# Reading the interface of a minibinder and a TNase-like protein

The binder covers a surface of the target, a TNase-like domain-containing protein, that is made mostly of loops, with strands and one face of a helix alongside. The patch is rich in lysine and arginine, mixed with acidic and hydrophobic side chains.

Target sequence: MYKYKAKAGKIIDGDTIDVVVDVGFKITVSQRIRLAGINTPETFRRKKNSEEYKRGIAAKNYLKKRLAENKNEITLETAKDPDLYGRYLGTIIVKDSNISLNDELLKKGHATVYKK

Starting sequence of the 67-residue minibinder: MRKELIKLLAFFEGARKIANAGKEYPPYTKDSVIDGYDLLIRLFPEIEIDENGNLDDIVAAIRKYLQ

Predicted structure:
């Protein structure tokens, strides 16, 4: 398990974001993070008038708001080597909360538990 | 570059057709659609798509550009 300081960039959907990870020695790595343990409703492959799309946009907006409130600065906890399987599974934590944003999304009803 | 955009359009049109049928079929998974979108934005940054855009928006934007 690894913990990094990182800065959130593009928010792809409610469970997927781009981050720039500080790995020390003035080196940063850009990475796409899939939020571990949760799933948010689908947007890309859904009609905009569908309930799933609307709930997916709400989840995305919640994540965007919470990140912005913390200057997009996160602590990233990850369990995967970025070179093996593409996207990292990660837990993201912001300064103003004692629980992860993964858990916030669950508690707010934006996400469901996903075990894979 | 135009040949690559036509290939991307065909990919997104296929993804939309499968999604509208309520199905999931490789290569049209959520992850592959995101990968295709990233490639589109990287190769054709001049094509504007709403930040909350779905497959309908993507297809419409590419078609408009190719007019």
């Amino acid at each position: 398990m690894y913990k990094y300081k990182a800065k959130a960039g593009k928010i792809i959907d409610g469970d997927t974001i781009d981050v720039v990870v500080d790995v020390g020695f003035k080196i940063t790595v850009s990475q796409r993070i899939r939020l571990a343990g949760i799933n948010t409703p689908e947007t890309f492959r859904r009609k905009k008038n569908s309930e799933e799309y609307k709930r997916g946009i709400a989840a995305k907006n919640y994540l965007k708001k919470r990140l912005a409130e913390n200057k997009n600065e996160i602590t990233l906890e990850t369990a995967k080597d970025p070179d093996l399987y593409g996207r990292y599974l990660g837990t993201i934590i912001v300064k103003d909360s004692n629980i992860s944003l993964n858990d916030e999304l669950l508690k707010k009803g934006h996400a469901t538990v996903y075990k894979k | 570059m135009r040949k690559e955009l036509i290939k991307l359009l065909a990919f997104f049109e296929g993804a939309r057709k499968i999604a509208n049928a309520g199905k999931e079929y490789p290569p049209y998974t959520k992850d592959s659609v995101i990968d295709g979108y990233d490639l589109l934005i990287r190769l054709f940054p001049e094509i504007e798509i709403d930040e909350n855009g779905n497959l309908d928006d993507i297809v419409a934007a590419i078609r408009k550009y190719l007019q």

All structures and binding effects described here are predicted by computation, and none has been measured. Each variant is compared with its parent, the best design up to that point.

## 1. E24→R

How would E24→R change the binder's engagement with the target?

Result: Predicted engagement stays about the same. In the parent, this loop glutamate forms a salt bridge with target R45, whereas arginine finds no lasting partner. Binder K30 also comes near the like-charged target R34. The bridge appears dispensable, but with nothing gained, E24 stays.

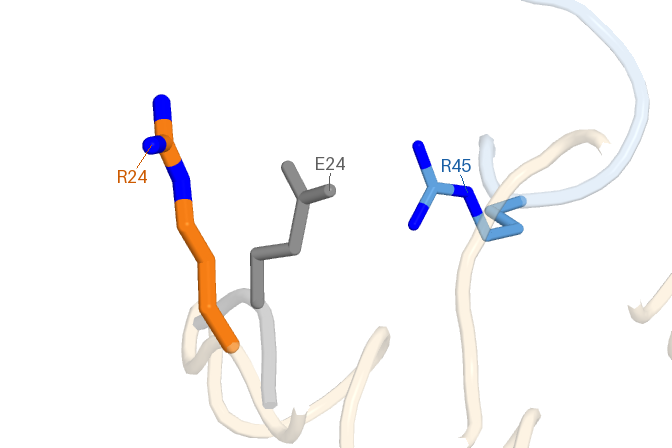
E24→R beside target R45, with the old side chain in gray, the new one in orange and the target in blue. The close-ups each come from a single predicted structure, whose polar contacts are dashed; a bond that most other predictions lack is treated as absent in the text.

## 2. L55→K

What is the net effect on binding when the parent takes on L55→K?

Result: A large predicted loss. L55, in helix 3, rests against target R45 and shares a backbone-to-backbone hydrogen bond with target F44. The variant cannot be placed reliably on the target. Lysine may fail because it brings a positive charge next to an arginine.

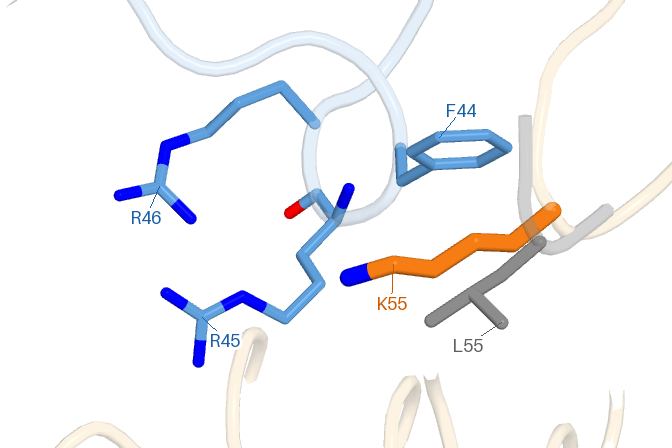
L55→K overlaid on the parent's pose, with target F44, R45 and R46.

## 3. E51→K

Would the E51→K variant be preferred over the parent for engaging the target?

Result: No, the parent is predicted to bind far better. Its loop residue E51 pairs with target K64 and makes a backbone hydrogen bond to target K60. With lysine, no dependable binding arrangement emerges. Reversing the charge probably turns attraction to these lysines into repulsion.

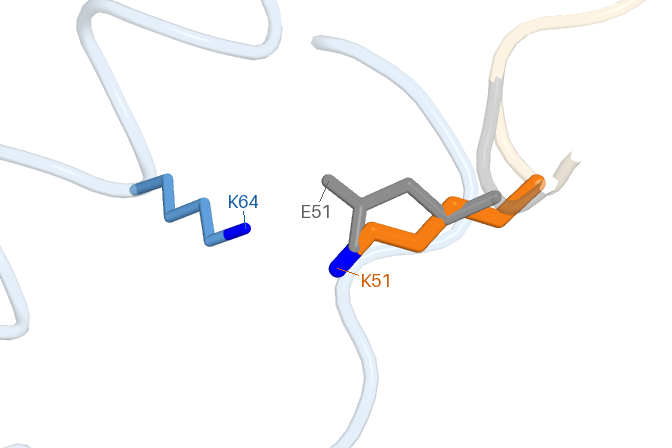
E51→K superimposed on the parent's pose, near target K64.

## 4. D35→V

Good or bad for binding: D35→V?

Result: Very bad, according to the prediction. D35, in helix 2, has no stable target contact in the parent, and the variant's placement is uncertain, so the contacts do not explain the loss. The negative charge may help near this largely basic surface.

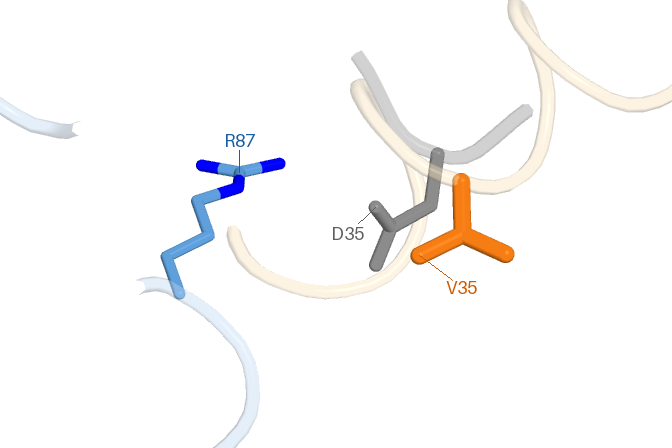
D35→V laid over the parent's pose, with target R87.

## 5. K30→R

Does the K30→R variant outperform the parent at binding?

Result: Yes, it is predicted to outperform. At this helix 2 position, arginine keeps lysine's salt bridges with target D13 and D15 and its packing against E42, and adds a hydrogen bond to target T16. Its broad guanidinium group offers more hydrogen-bond donors, which likely suits this acidic patch. The mutation is carried forward.

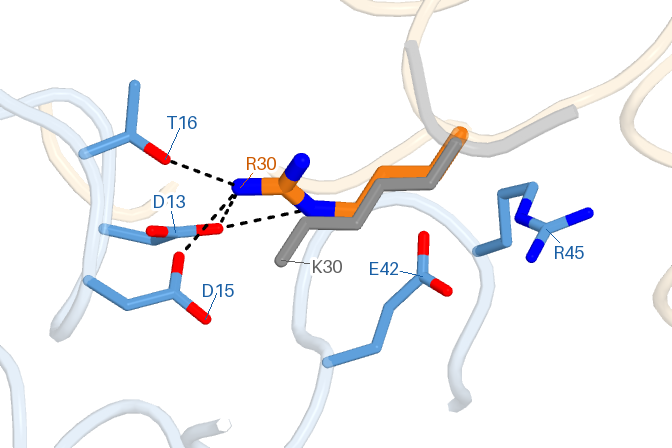
K30→R among target D13, D15, T16, E42 and R45.

## 6. G53→P

How would G53→P alter engagement with the target?

Result: It strengthens predicted engagement. The loop glycine only grazes target F44, while proline sits against it, and binder D50 gains a salt bridge with target K48. Proline supplies nonpolar surface and may also stiffen the loop in a useful shape. P53 joins R30 in the new parent.

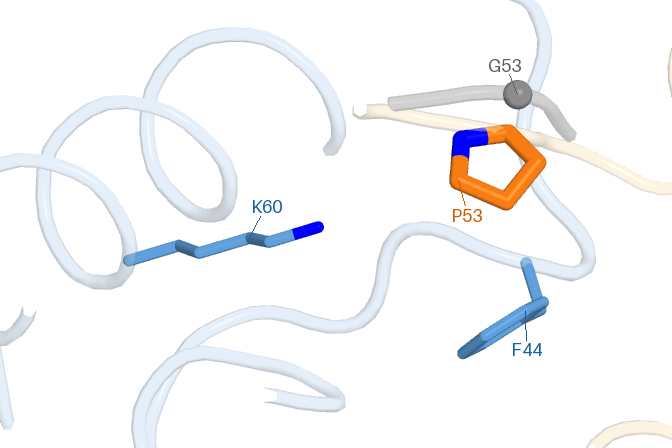
G53→P with target F44 and K60.

## 7. D31→Q

What is the net effect of D31→Q on binding?

Result: A net loss in predicted binding. D31, in helix 2, forms a salt bridge with target R87, and neutral glutamine holds no consistent contact. Binder I34 picks up packing against target I12, but this apparently cannot make up for the missing charge pair.

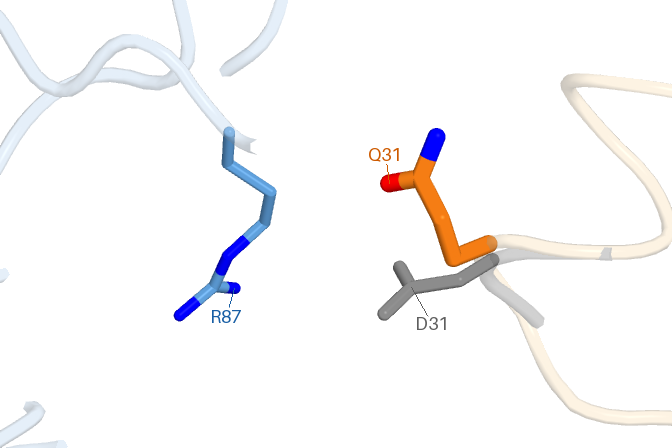
D31→Q next to target R87.

## 8. N54→E

Would the N54→E variant be preferred over the parent?

Result: No, the parent is expected to bind much better. N54, in the binder's loop, lies against target F44 and K48 and hydrogen-bonds to the backbone of target R46. The variant has no well-defined bound position. Glutamate is longer and lacks asparagine's hydrogen-bond donor, so it may fit poorly despite the positive charges nearby.

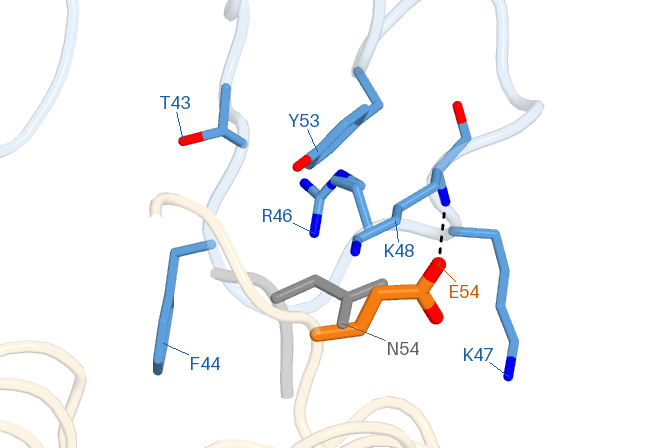
N54→E with target T43, F44, R46, K47, K48 and Y53.

## 9. I34→L

Is I34→L good or bad for binding?

Result: Neither, as modelled. Both side chains reach from helix 2 to pack against target F44. The two are equal in size and similarly hydrophobic, and the site seems to tolerate their different branching. The parent keeps I34.

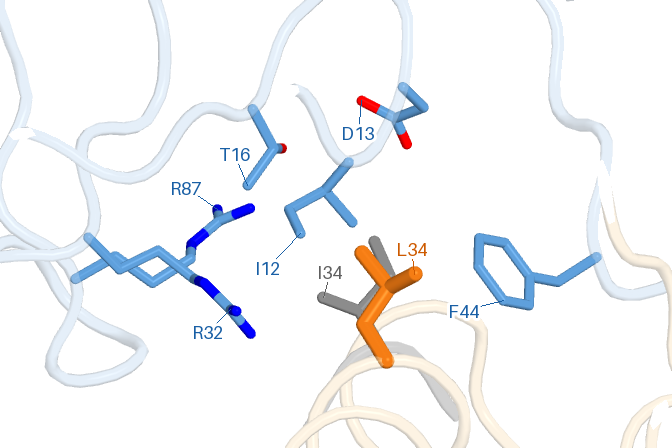
I34→L amid target I12, D13, T16, R32, F44 and R87.

## 10. D38→V

Does the D38→V variant outperform the parent?

Result: Yes, its predicted binding is better. D38, in helix 2, packs and forms a salt bridge with target R32, but also sits near the negative target D18. Valine gives up the bridge, still touches R32 and adds contact with target I12. Relief from repulsion and new hydrophobic packing plausibly outweigh the lost bridge. The parent now carries R30, P53 and V38.

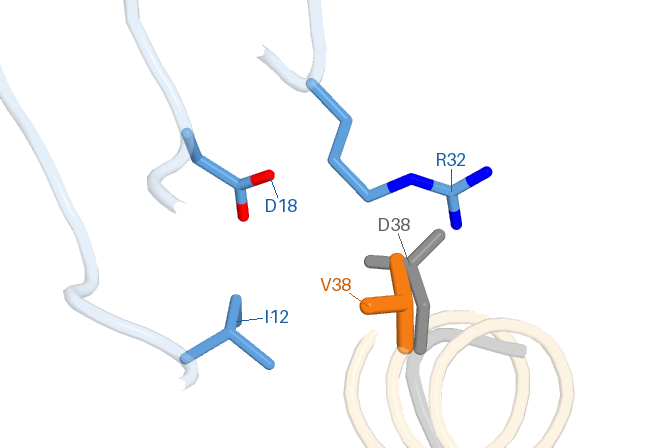
D38→V beside target I12, D18 and R32.

## 11. V33→F

How would V33→F change the binder's hold on the target?

Result: It greatly weakens the predicted hold. V33, in helix 2, touches both target F44 and R45, while phenylalanine retains only R45. New packing of binder D31 against target R87 and binder I34 against target T16 does not compensate. The ring is probably too bulky for the space that valine fills.

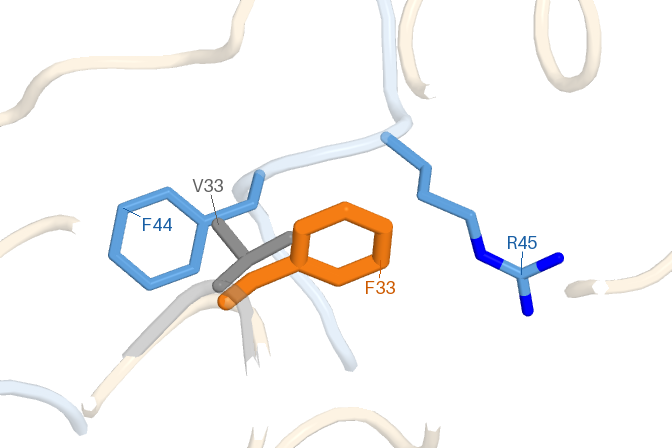
V33→F with target F44 and R45.

## 12. R30→W

What is the net effect on binding of introducing R30→W?

Result: A large computed loss. In the current parent, R30 bridges to target D13 and D15, lies against E42 and hydrogen-bonds to the backbone of T40. Tryptophan loses all of this and merely brushes target Y85. Binder E24 and Y28 also lose their bonds to target R45, which meets binder Y25 instead. A large, uncharged ring seems to unsettle the interface beyond its own site.

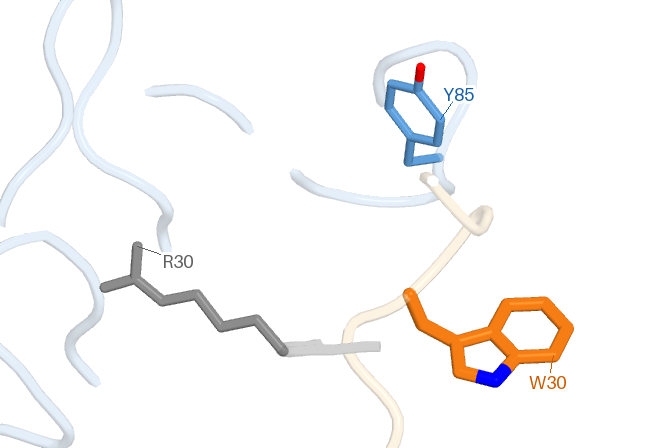
R30→W and target Y85, with the parent overlaid on the variant's pose.

## 13. D57→Y

Would the D57→Y variant be favored over the parent for engaging the target?

Result: No, the parent is far ahead in predicted binding. D57, in helix 3, forms a salt bridge with target K48, and the tyrosine variant yields no trustworthy docked arrangement. The lost charge, the added bulk or both could be responsible.

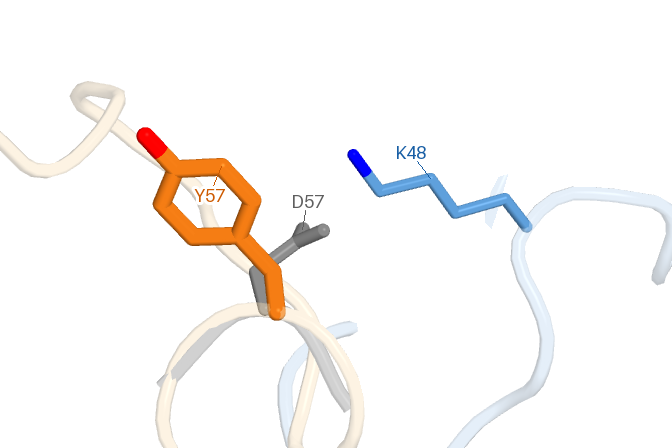
D57→Y placed on the parent's pose, near target K48.

## 14. N52→L

Good or bad for binding: N52→L?

Result: Bad, by a wide predicted margin. Loop residue N52 meets the target's helix, making a backbone hydrogen bond to Y53, packing against I57 and hydrogen-bonding to K60. Leucine keeps the first two contacts but can only lean on K60. Binder E51 also loses its backbone bond to K60, and binder P53 leaves target F44, suggesting that asparagine helps position the loop.

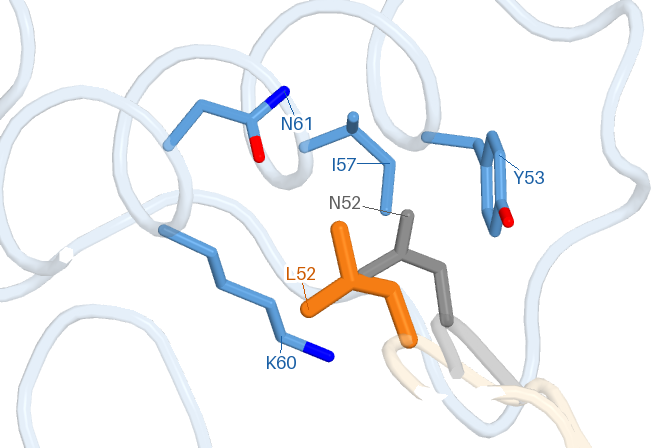
N52→L facing target Y53, I57, K60 and N61.

## 15. N52→W

Does the N52→W variant outperform the parent at binding?

Result: No, it is predicted to underperform. Tryptophan spreads over target I11, I57, K60 and K64, keeps the backbone bond to Y53 and adds a hydrogen bond to N61. Yet target K60 loses its hydrogen bonds with binder positions 51 and 52, and binder P53 again parts from target F44. The added contacts, including binder I34 against target D13, may explain why the loss is milder than with leucine.

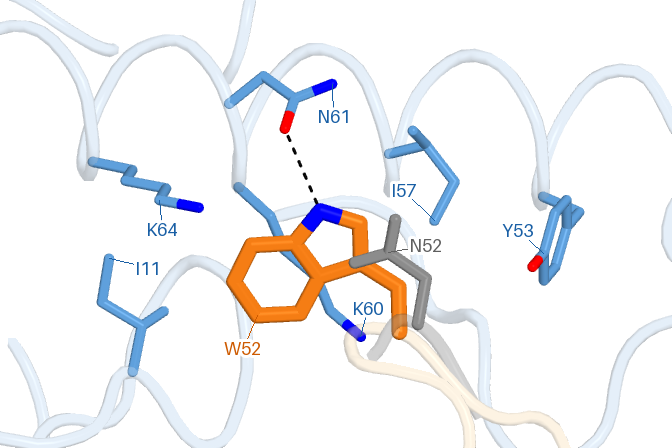
N52→W with target I11, Y53, I57, K60, N61 and K64.

## 16. L55→Q

How would L55→Q affect engagement with the target?

Result: It weakens modelled engagement. Glutamine preserves the backbone bond with target F44 and the packing against F44 and R45, although binder A19 loses touch with R45. Since lysine also fares poorly here, the position likely prefers a nonpolar side chain, even when a polar one reaches the same neighbors.

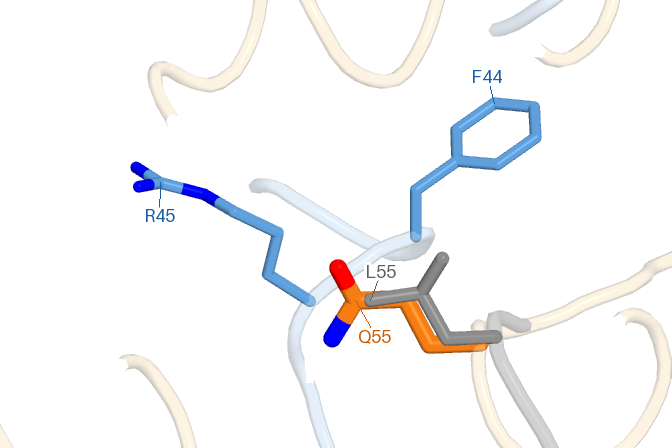
L55→Q alongside target F44 and R45.

## 17. R30→Y

What is the net effect on binding when the parent acquires R30→Y?

Result: A net loss is predicted. Tyrosine hydrogen-bonds to target D13 and the backbone of T43, and packs against E42, F44 and R45. It gives up arginine's salt bridges with D13 and D15 and its bond to the T40 backbone. Together with the tryptophan result, this suggests that positive charge matters more here than aromatic surface.

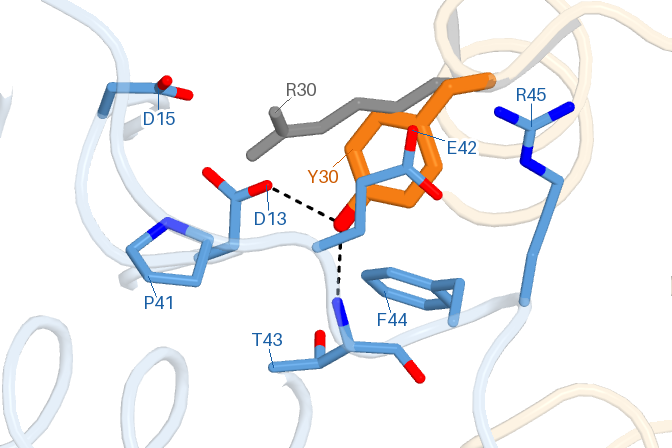
R30→Y among target D13, D15, P41, E42, T43, F44 and R45.

## 18. N52→V

Would the N52→V variant be preferred over the parent?

Result: No, the parent is computed to bind far better. Valine retains the backbone bond to target Y53 and touches I57 and K60, with no contacts changing elsewhere. Like leucine and tryptophan, it lacks asparagine's hydrogen bond to target K60, which points to that bond as a likely common cause of the losses.

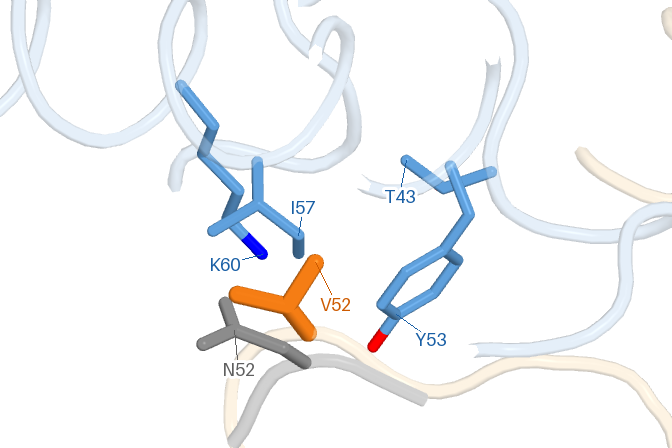
N52→V near target T43, Y53, I57 and K60.

## 19. N20→E

Good or bad for binding: N20→E?

Result: Neither, since predicted binding is about the same. N20, in helix 1, hardly reaches target K47, whereas glutamate packs against it and forms a salt bridge. Meanwhile, binder A19 loses contact with target R45. The changes may cancel, or the new bridge may simply be worth little. N20 is retained.

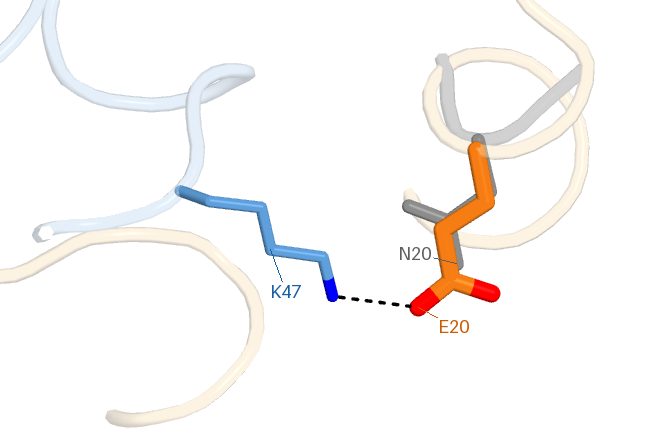
N20→E beside target K47.

## The final design

The best design combines K30→R, G53→P and D38→V. It is predicted to bind far better than the starting design, and its interface is modelled with confidence.

Final sequence: MRKELIKLLAFFEGARKIANAGKEYPPYTRDSVIDGYVLLIRLFPEIEIDENPNLDDIVAAIRKYLQ

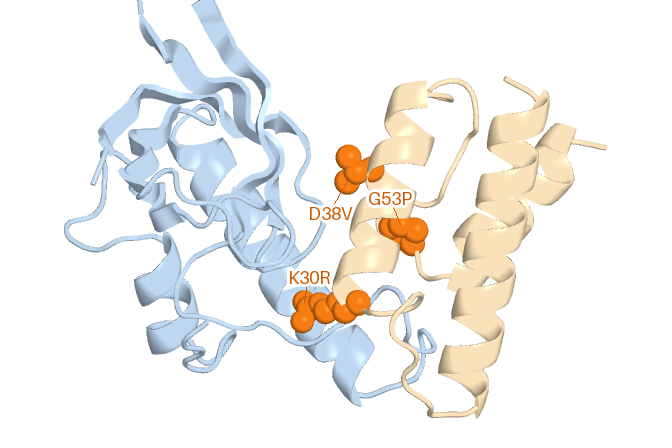
The whole final complex, with the target in pale blue, the binder in pale orange and the side chains that differ from the start as orange spheres.

## What this target wants from a binder

The predictions favor modestly sized nonpolar side chains around target F44 and R45. Binder V33, P53 and L55 fill this role, with I34, Y37 and I58 also meeting F44. Leucine serves about as well as isoleucine at position 34, but phenylalanine at 33 and polar or positive residues at 55 are disfavored. At position 38, near target I12 and D18, valine is preferred to aspartate.

They also favor charges matched to the local surface. Binder position 30 does best with arginine against target D13 and D15, and worse with aromatic rings. Acidic residues are preferred at binder positions 31, 35, 51 and 57, which in the final design pair with target R87, R32, K64 and K48, respectively. Salt bridges from positions 20 and 24 appear to matter little.

In the loop before helix 3, the predictions favor asparagine at both 52 and 54, hydrogen-bonded to target K60 and the backbone of target R46. The replacements to avoid are glutamate at 54 and hydrophobic side chains at 52, even one that touches more of the target.